Minibinder design against Burkholderiales TonB

The starting design is a 68-residue helical minibinder that rests its first two helices against TonB from Burkholderiales. All structures and binding effects described here are computer predictions, not measurements.

Target sequence: MTRFETTLGRLATWLSLGALAALAGCSVPRPGAQGPTAQPAPSPTQPSGEGARPGAPAPEPAQPKLGPPRPVRNALELRVQAAERLVAANPGRVYLGEVPEPLLAIPVLEVELHANGSIKHIHVLRYPGQARDTVQLAIDALHRAAPFGDVSRMPKPWKFSETFLFNDQRHFKPRTLDQ

Starting design: QKESKYYNRERAFDIFLRELEKYQRENNDDDDDDDYEKAMIAFLKHEADDPNPKAYKEFAKKYLKRNQ

Computed backbone of the complex, before any changes:
Amino acid sequence: MTRFETTLGRLATWLSLGALAALAGCSVPRPGAQGPTAQPAPSPTQPSGEGARPGAPAPEPAQPKLGPPRPVRNALELRVQAAERLVAANPGRVYLGEVPEPLLAIPVLEVELHANGSIKHIHVLRYPGQARDTVQLAIDALHRAAPFGDVSRMPKPWKFSETFLFNDQRHFKPRTLDQ
Amino acid sequence: QKESKYYNRERAFDIFLRELEKYQRENNDDDDDDDYEKAMIAFLKHEADDPNPKAYKEFAKKYLKRNQ
């Protein structure tokens, strides 16, 4: 039985504000992100991402467990939920705030899904010109965040893409949430 | 010494992404996300064929004008 780190979804409190960088004519500041441990654990158990059993009763208010994803009705809902789950499932591997300039690497991945929202296939749409290990970091992050929500109500093909904005600490921000 | 070439590609792609967002924001009542995805895929195809960073900015402007 493989045990993933019970990531503390401290980023789950992030949902409300997503400070969007207005790109019109602004210089991009350089946030100093912490250097996390990139933990590309193979997902030997399942990509379902349905929260395992709740742990022991949590005395603290911010329990960092991912609940099951909601069914999605269209491509926009899928992209947004997938990006939110990417952040929530990858604490210590993501950053908040302004996207730095320059970025270390910008891989773009496409994820095909089964009807229940589990990962069927991941295609690399763009390999960055440097720091190509960020591709695997993004792949591992996707596996941590799966499943992405039941897509059976959407027309096929069931897929989404995400652009991973990696800073020089190899933390990412999904471009979907940079607005 | 190939790092400088790859660094230019990342910067050029970042410029493209920023121009794409700017265009969408300034024209959001005309566009939808579907056009954004098509522009992204077209740019990725162009990047593979012509890795000239100077051309990335011109490609973004041309593609996003919808006057082509």

On binder helix 1, Y6 and Y7 lie against the target's loop residues G129 and P102. Binder E10 hydrogen-bonds to the target backbone at I106 and G129 and forms a salt bridge with R126. Binder F13 covers the target's I106, V108 and R126, while D14 meets its L103. Binder L17, E21 and Y36 gather around target R175. Further along the binder, E37 hydrogen-bonds to target S161, L44 rests on target L125 and R126, and E47 pairs with that same arginine.

Each candidate is made from the working design, the best one so far, and compared with it.

1. Summary for E37N: a neutral change in predicted binding. On helix 2, the glutamate hydrogen-bonds to target S161, which the shorter, uncharged asparagine only grazes. The binder shifts and its Y7 gains contact with target Q130. The hydrogen bond seems dispensable, or the shift makes up for it. The working design is unchanged.

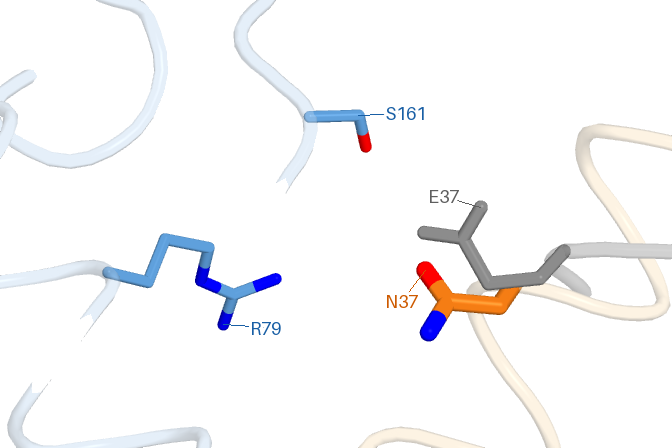
E37N near target R79 and S161, with the old side chain in gray, the new one in orange and target residues in blue. Each close-up shows one of several predicted models, with close polar atoms joined by dashes; a bond that most other predictions lack is treated as absent in the text.

2. In the F13H and R18I variant, the predicted interaction with the target is greatly weakened. Both positions are on helix 1, where F13 covers the target's I106, V108 and R126 and R18 just brushes its V99 and P100. The variant cannot be placed reliably. A polar histidine probably suits the hydrophobic patch less well than phenylalanine, though R18I may share the blame. Neither mutation is kept.

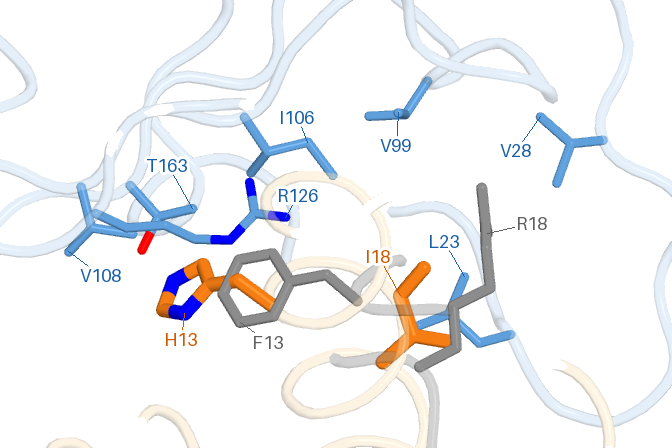
F13H and R18I overlaid on the earlier pose, with target residues including V99, I106, V108 and R126.

3. Y7K with Y36R likely makes a much looser binder than the working design. Y7 lies on target P102, and Y36, on helix 2, both touches and hydrogen-bonds to target R175. No dependable pose emerges. Losing a ring against proline and bringing a positive charge toward an arginine are both plausible costs, but they cannot be separated here. Both tyrosines stay.

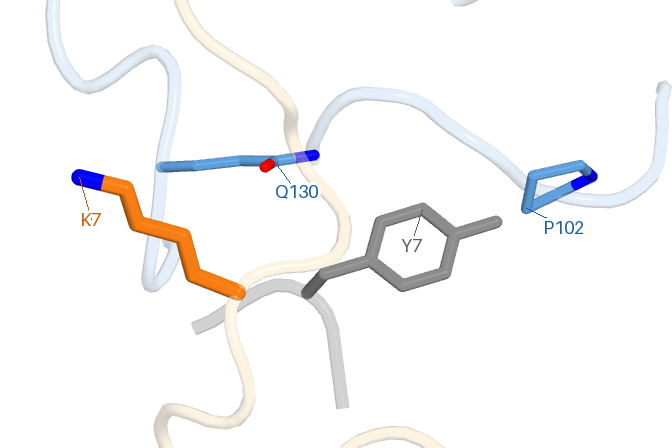
Y7K overlaid on the earlier pose, with target P102 and Q130.

4. With F13M and R25N, the binder appears to bind less tightly in the model. R25, late in helix 1, has no regular partner on the target, and the variant's placement is uncertain. Methionine is hydrophobic but lacks the flat ring that F13 lays over the target's I106, V108 and R126. Shape may therefore matter here, although R25N could contribute. Both are dropped.

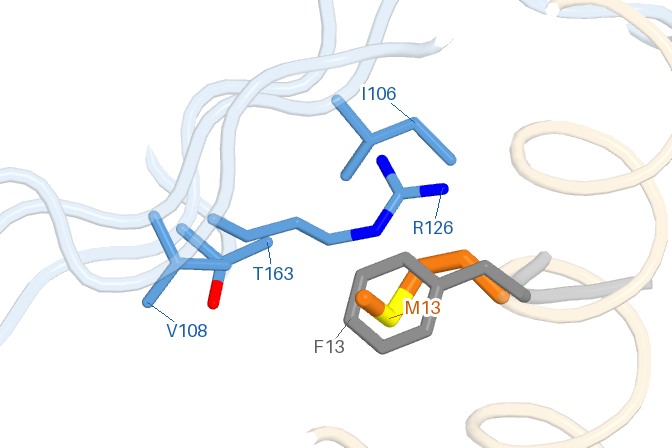
F13M overlaid on the earlier pose, with target I106, V108, R126 and T163.

5. Summary for L17F: a large predicted setback. The leucine sits midway along helix 1 against target R175, and with phenylalanine there the complex has no convincing arrangement. This mutation is made alone, so the position itself is sensitive, perhaps because a wide, rigid ring does not fit the space. L17 stays.

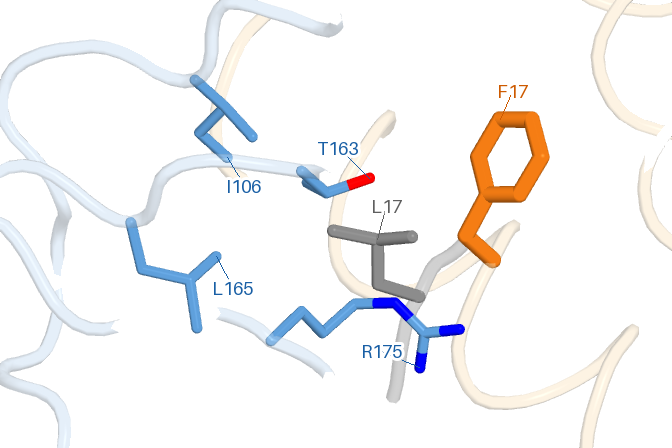
L17F with target I106, T163, L165 and R175.

6. In the E47G variant, the computed interaction is weakened. E47 reaches from a binder loop to form a salt bridge with target R126, and the variant finds no well-defined position. Glycine removes the charge and makes the backbone more flexible, and either could explain the loss. The glutamate is retained.

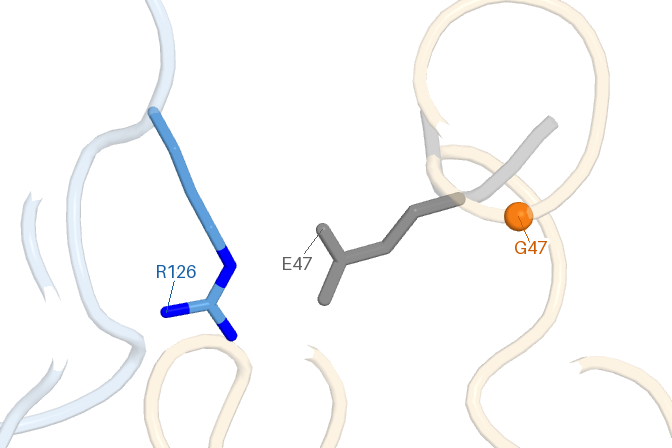
E47G overlaid on the earlier pose, with target R126.

7. Y6F likely leaves the binder neither tighter nor looser than the working design. The binder moves, but phenylalanine lies against target G129 just as tyrosine does. The hydroxyl seems to add little at this end of helix 1. The mutation is not adopted.

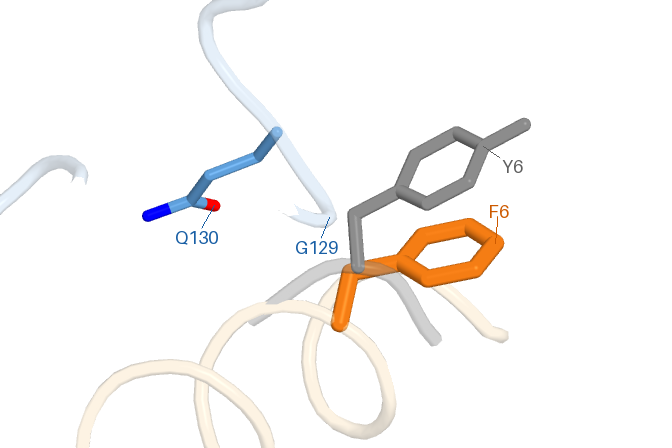
Y6F with target G129 and Q130.

8. With E10Y and E47Q, the binder is predicted to bind far less tightly. Both glutamates form salt bridges with target R126, and E10 also accepts hydrogen bonds from the target backbone at I106 and G129. The variant has no trustworthy pose. Neither replacement is charged, and a bulky tyrosine is unlikely to reproduce a carboxylate's bonding geometry, so this polar network is probably lost. Both are discarded.

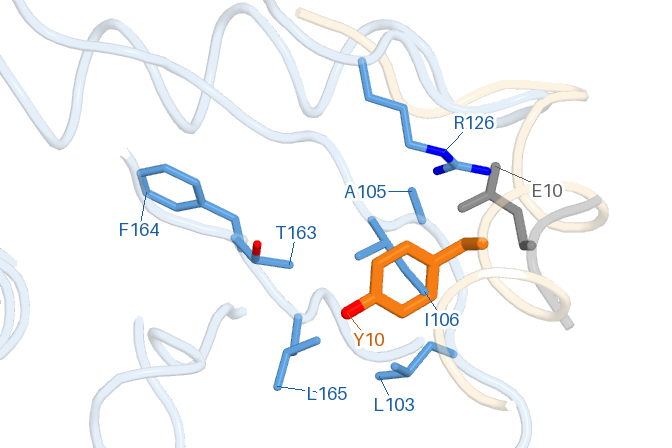
E10Y overlaid on the earlier pose, with target residues including A105, I106 and R126.

9. Summary for E3V, R25H and M40S: a predicted setback. E3 and R25, on helix 1, make no lasting contact with the target, and M40, on helix 2, only skims target T163. Even so, the variant's position is unresolved. The contacts do not explain this, though valine and serine favor helices less than the residues they replace. None is kept.

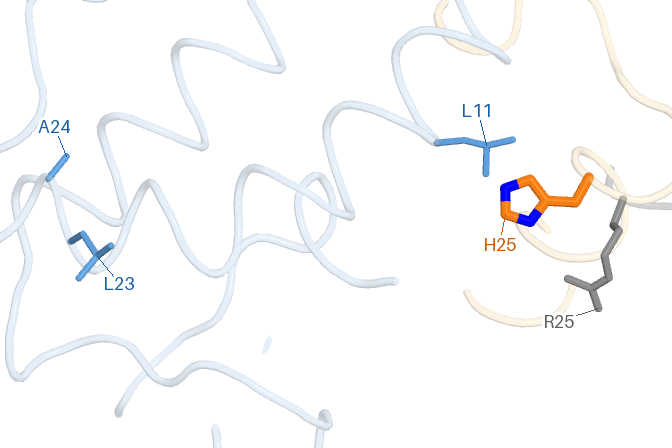
R25H with target L11, L23 and A24.

10. In the Y6D, D14F and I41K variant, the predicted interaction is strengthened. D14, on helix 1, touches only target L103, whereas F14 reaches the target's V99, L103, I106 and L165. An aromatic ring plausibly suits this hydrophobic surface better than a charge. Position 6 moves from target G129 to Q130. On helix 2, I41 has no regular target contact, while K41 forms a salt bridge with target E110, albeit near the positive K159.

The binder also repositions: its Y7 gains target Q130, its R18 pairs with target D178, and its L17 leaves target R175. No mutation can be credited individually, and all three enter the working design.

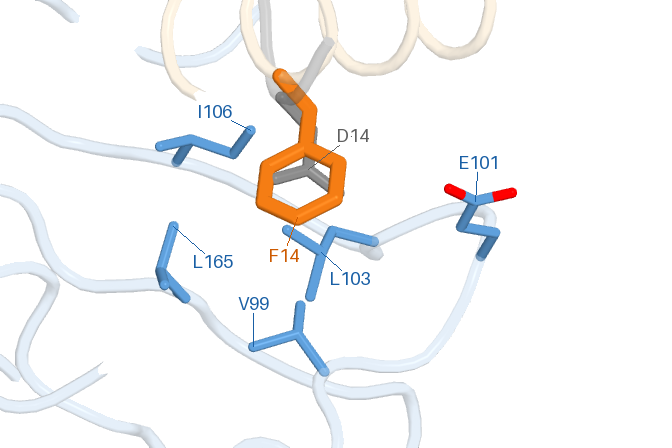
D14F with target V99, E101, L103, I106 and L165, the earlier binder overlaid on the variant's pose.

11. E10L with E21H and A42F likely gives a much looser binder than the working design. Leucine can replace neither E10's hydrogen bonds to the target backbone nor its salt bridge with target R126. Histidine removes the charge that E21 pairs with target R175, while A42, on helix 2, is outside the interface. No reliable complex is obtained. As in candidate 8, losing the E10 carboxylate is a likely cause, but it is not isolated. All three are set aside.

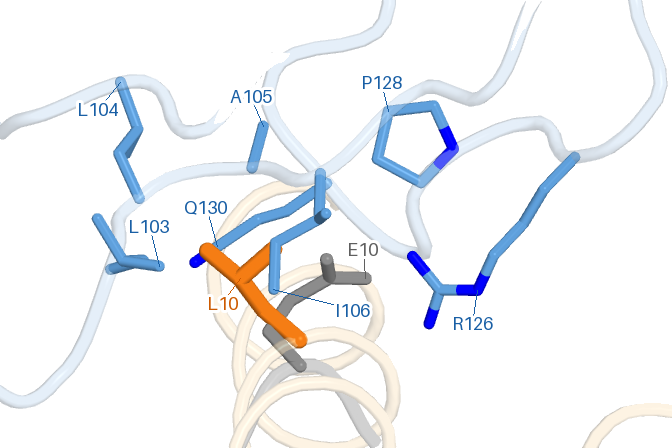
E10L overlaid on the earlier pose, with target residues including A105, I106, R126 and P128.

12. With Y7E, R9K and D33H, the binder appears to bind less tightly in the prediction. Y7 now spans the target's P102, L103, L104 and Q130, but glutamate retains only P102. R9, on helix 1, sits near the similarly charged target R126, which lysine hardly reaches. On helix 2, D33's salt bridge with target R79 gives way to a hydrogen bond and packing from histidine. Binder L17 regains target R175, but the lost aromatic coverage or salt bridge may outweigh this. The working design stands.

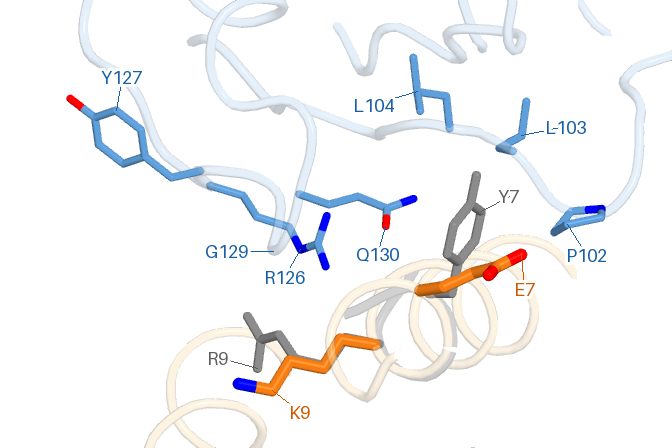
Y7E and R9K with target residues including P102, L103, L104, R126 and Q130.

13. Summary for R9K alone: a neutral change in the prediction. The pose adjusts, and lysine keeps the positive charge while only brushing target R126 and G129. This points to Y7E, D33H or both as the source of the previous candidate's loss. R9 stays.

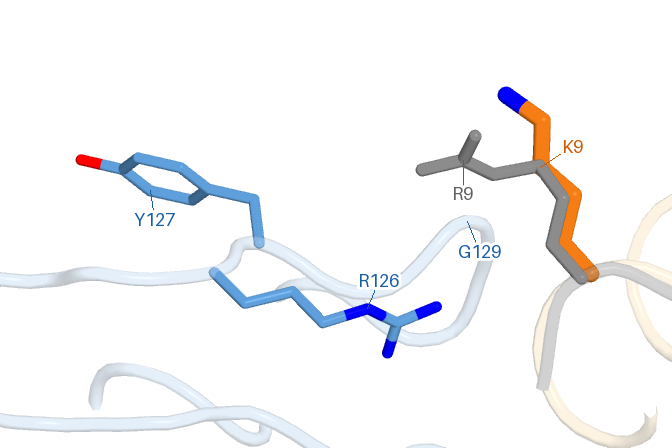
R9K with target R126, Y127 and G129.

14. In the R18F variant, the modelled interaction is sharply weakened. In the working design R18 forms a salt bridge with target D178, which phenylalanine cannot make, and the variant has no clear placement. Together with candidate 2, this suggests that the site prefers a long, charged side chain to a hydrophobic one. The arginine is kept.

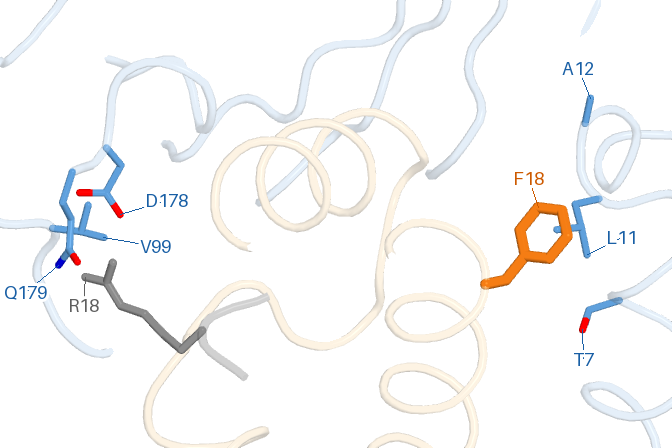
R18F overlaid on the earlier pose, with target residues including V99, D178 and Q179.

15. E37D with D49S likely makes a tighter binder than the working design. E37 hydrogen-bonds to target S161 but lies near the negative target E110, and the shorter aspartate withdraws from both. Loop position 49 stays clear of the target either way. As the binder resettles, its F14 trades target V99 for R175, its L17 gains target T163, and its R18 gains R175. Binder R9 and E21 also escape repulsion from target R126 and D178, respectively. Less repulsion and a better seat for helix 1 may explain the gain. Both mutations are carried forward.

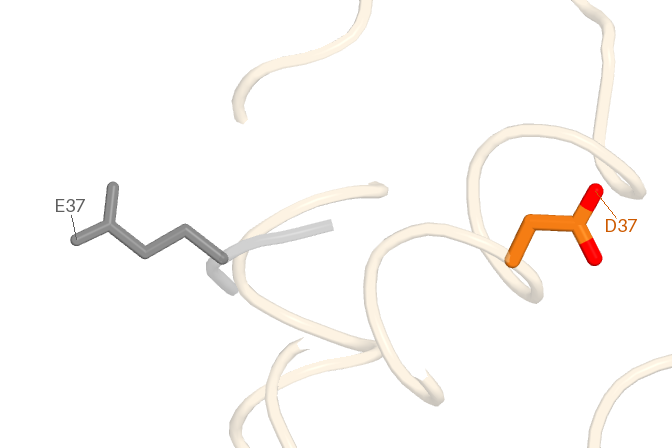
E37D, with the earlier binder overlaid on the variant's pose and no target residue near enough to draw.

16. With D35L, the binder appears to bind more tightly in the model. Neither residue at this helix 2 position holds a contact with the target, so the contacts offer no explanation. Leucine favors helices and removes a charge from a very acidic stretch, which may steady the binder. D35L joins the working design.

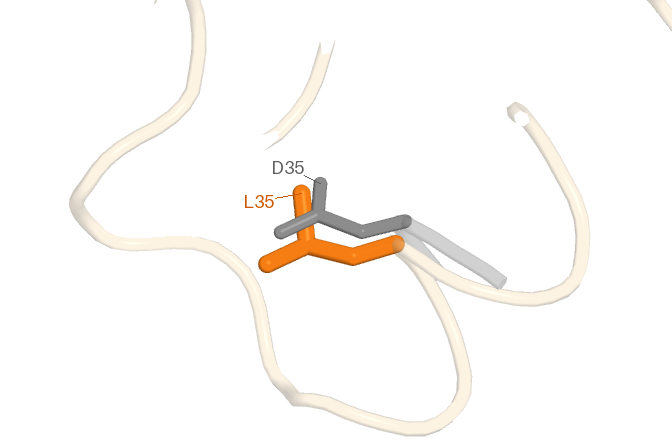
D35L, with no target residue near enough to draw.

17. Summary for D6R and R18W: a predicted setback. Arginine at position 6 keeps the aspartate's contact with target Q130, but tryptophan only grazes target R175, against which R18 rests. This fits the earlier results for hydrophobic residues at position 18, though the charge reversal at 6 may also matter. Neither is kept.

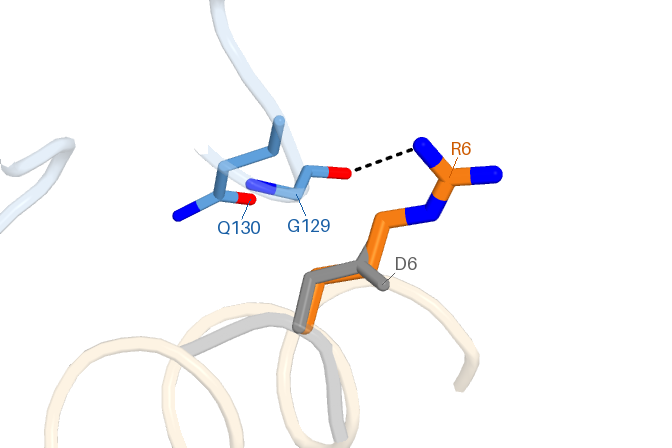
D6R with target G129 and Q130.

18. In the D33E and K38Q variant, the predicted interaction is preserved. Both helix 2 positions are now away from the target, before and after mutation, and both remain polar, which is consistent with the small effect. The working design is unchanged.

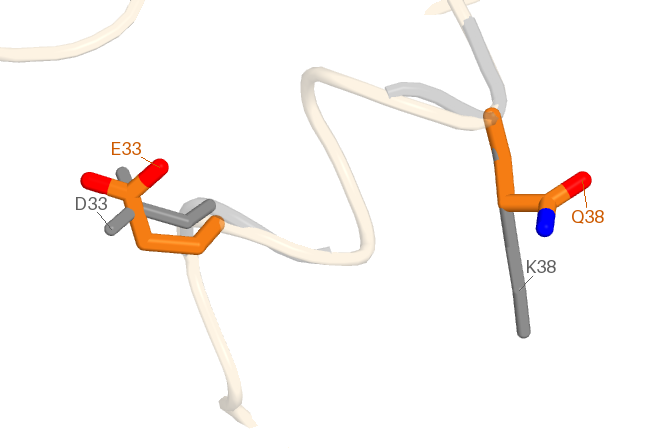
D33E and K38Q, with the earlier binder overlaid on the variant's pose and no target residue near enough to draw.

The best design overall is candidate 16, carrying Y6D, D14F, D35L, E37D, I41K and D49S. It is predicted to bind far better than the starting design, with a confidently modelled interface.

Final design: QKESKDYNRERAFFIFLRELEKYQRENNDDDDDDLYDKAMKAFLKHEASDPNPKAYKEFAKKYLKRNQ

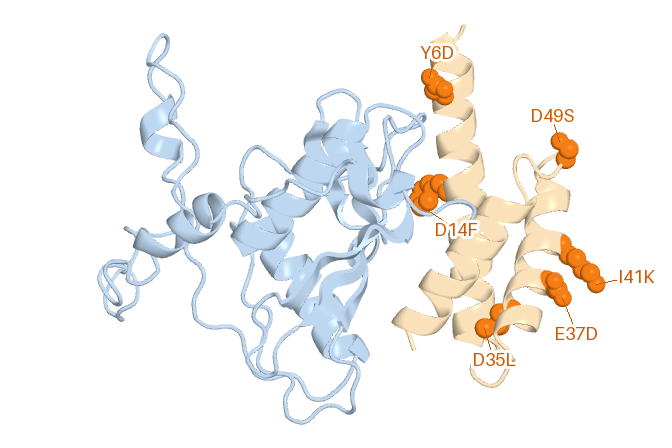
The final complex, with the target in pale blue, the binder in pale orange and side chains that differ from the start as orange spheres.

In this complex, helix 1 remains central, but helix 3 takes over from helix 2 and the following loop. Binder F59, K62 and Y63 together cover the target's V108, L125 and R126. Binder R66 forms a salt bridge with target E110, and N67 hydrogen-bonds to target R79 and S161. No candidate mutates helix 3, so its preferences are untested.

The predictions favor a helix that combines aromatic coverage with well-placed charges. They favor tyrosine at binder position 7 over the target's P102–L104 loop, phenylalanine at 13 over its I106, V108 and R126, and phenylalanine at 14 over its L103, I106 and L165. Among these rings, glutamate at 10 bonds to the target backbone and R126. Further along, leucine at 17 lies by target T163, while arginine at 18 and glutamate at 21 meet target R175. Much of this evidence comes from combined mutations. The predictions argue against removing the charge at 10, the rings at 7 and 13, or the arginine at 18, and against phenylalanine at 17. They also suggest keeping like charges away from the target's E110, R126 and D178.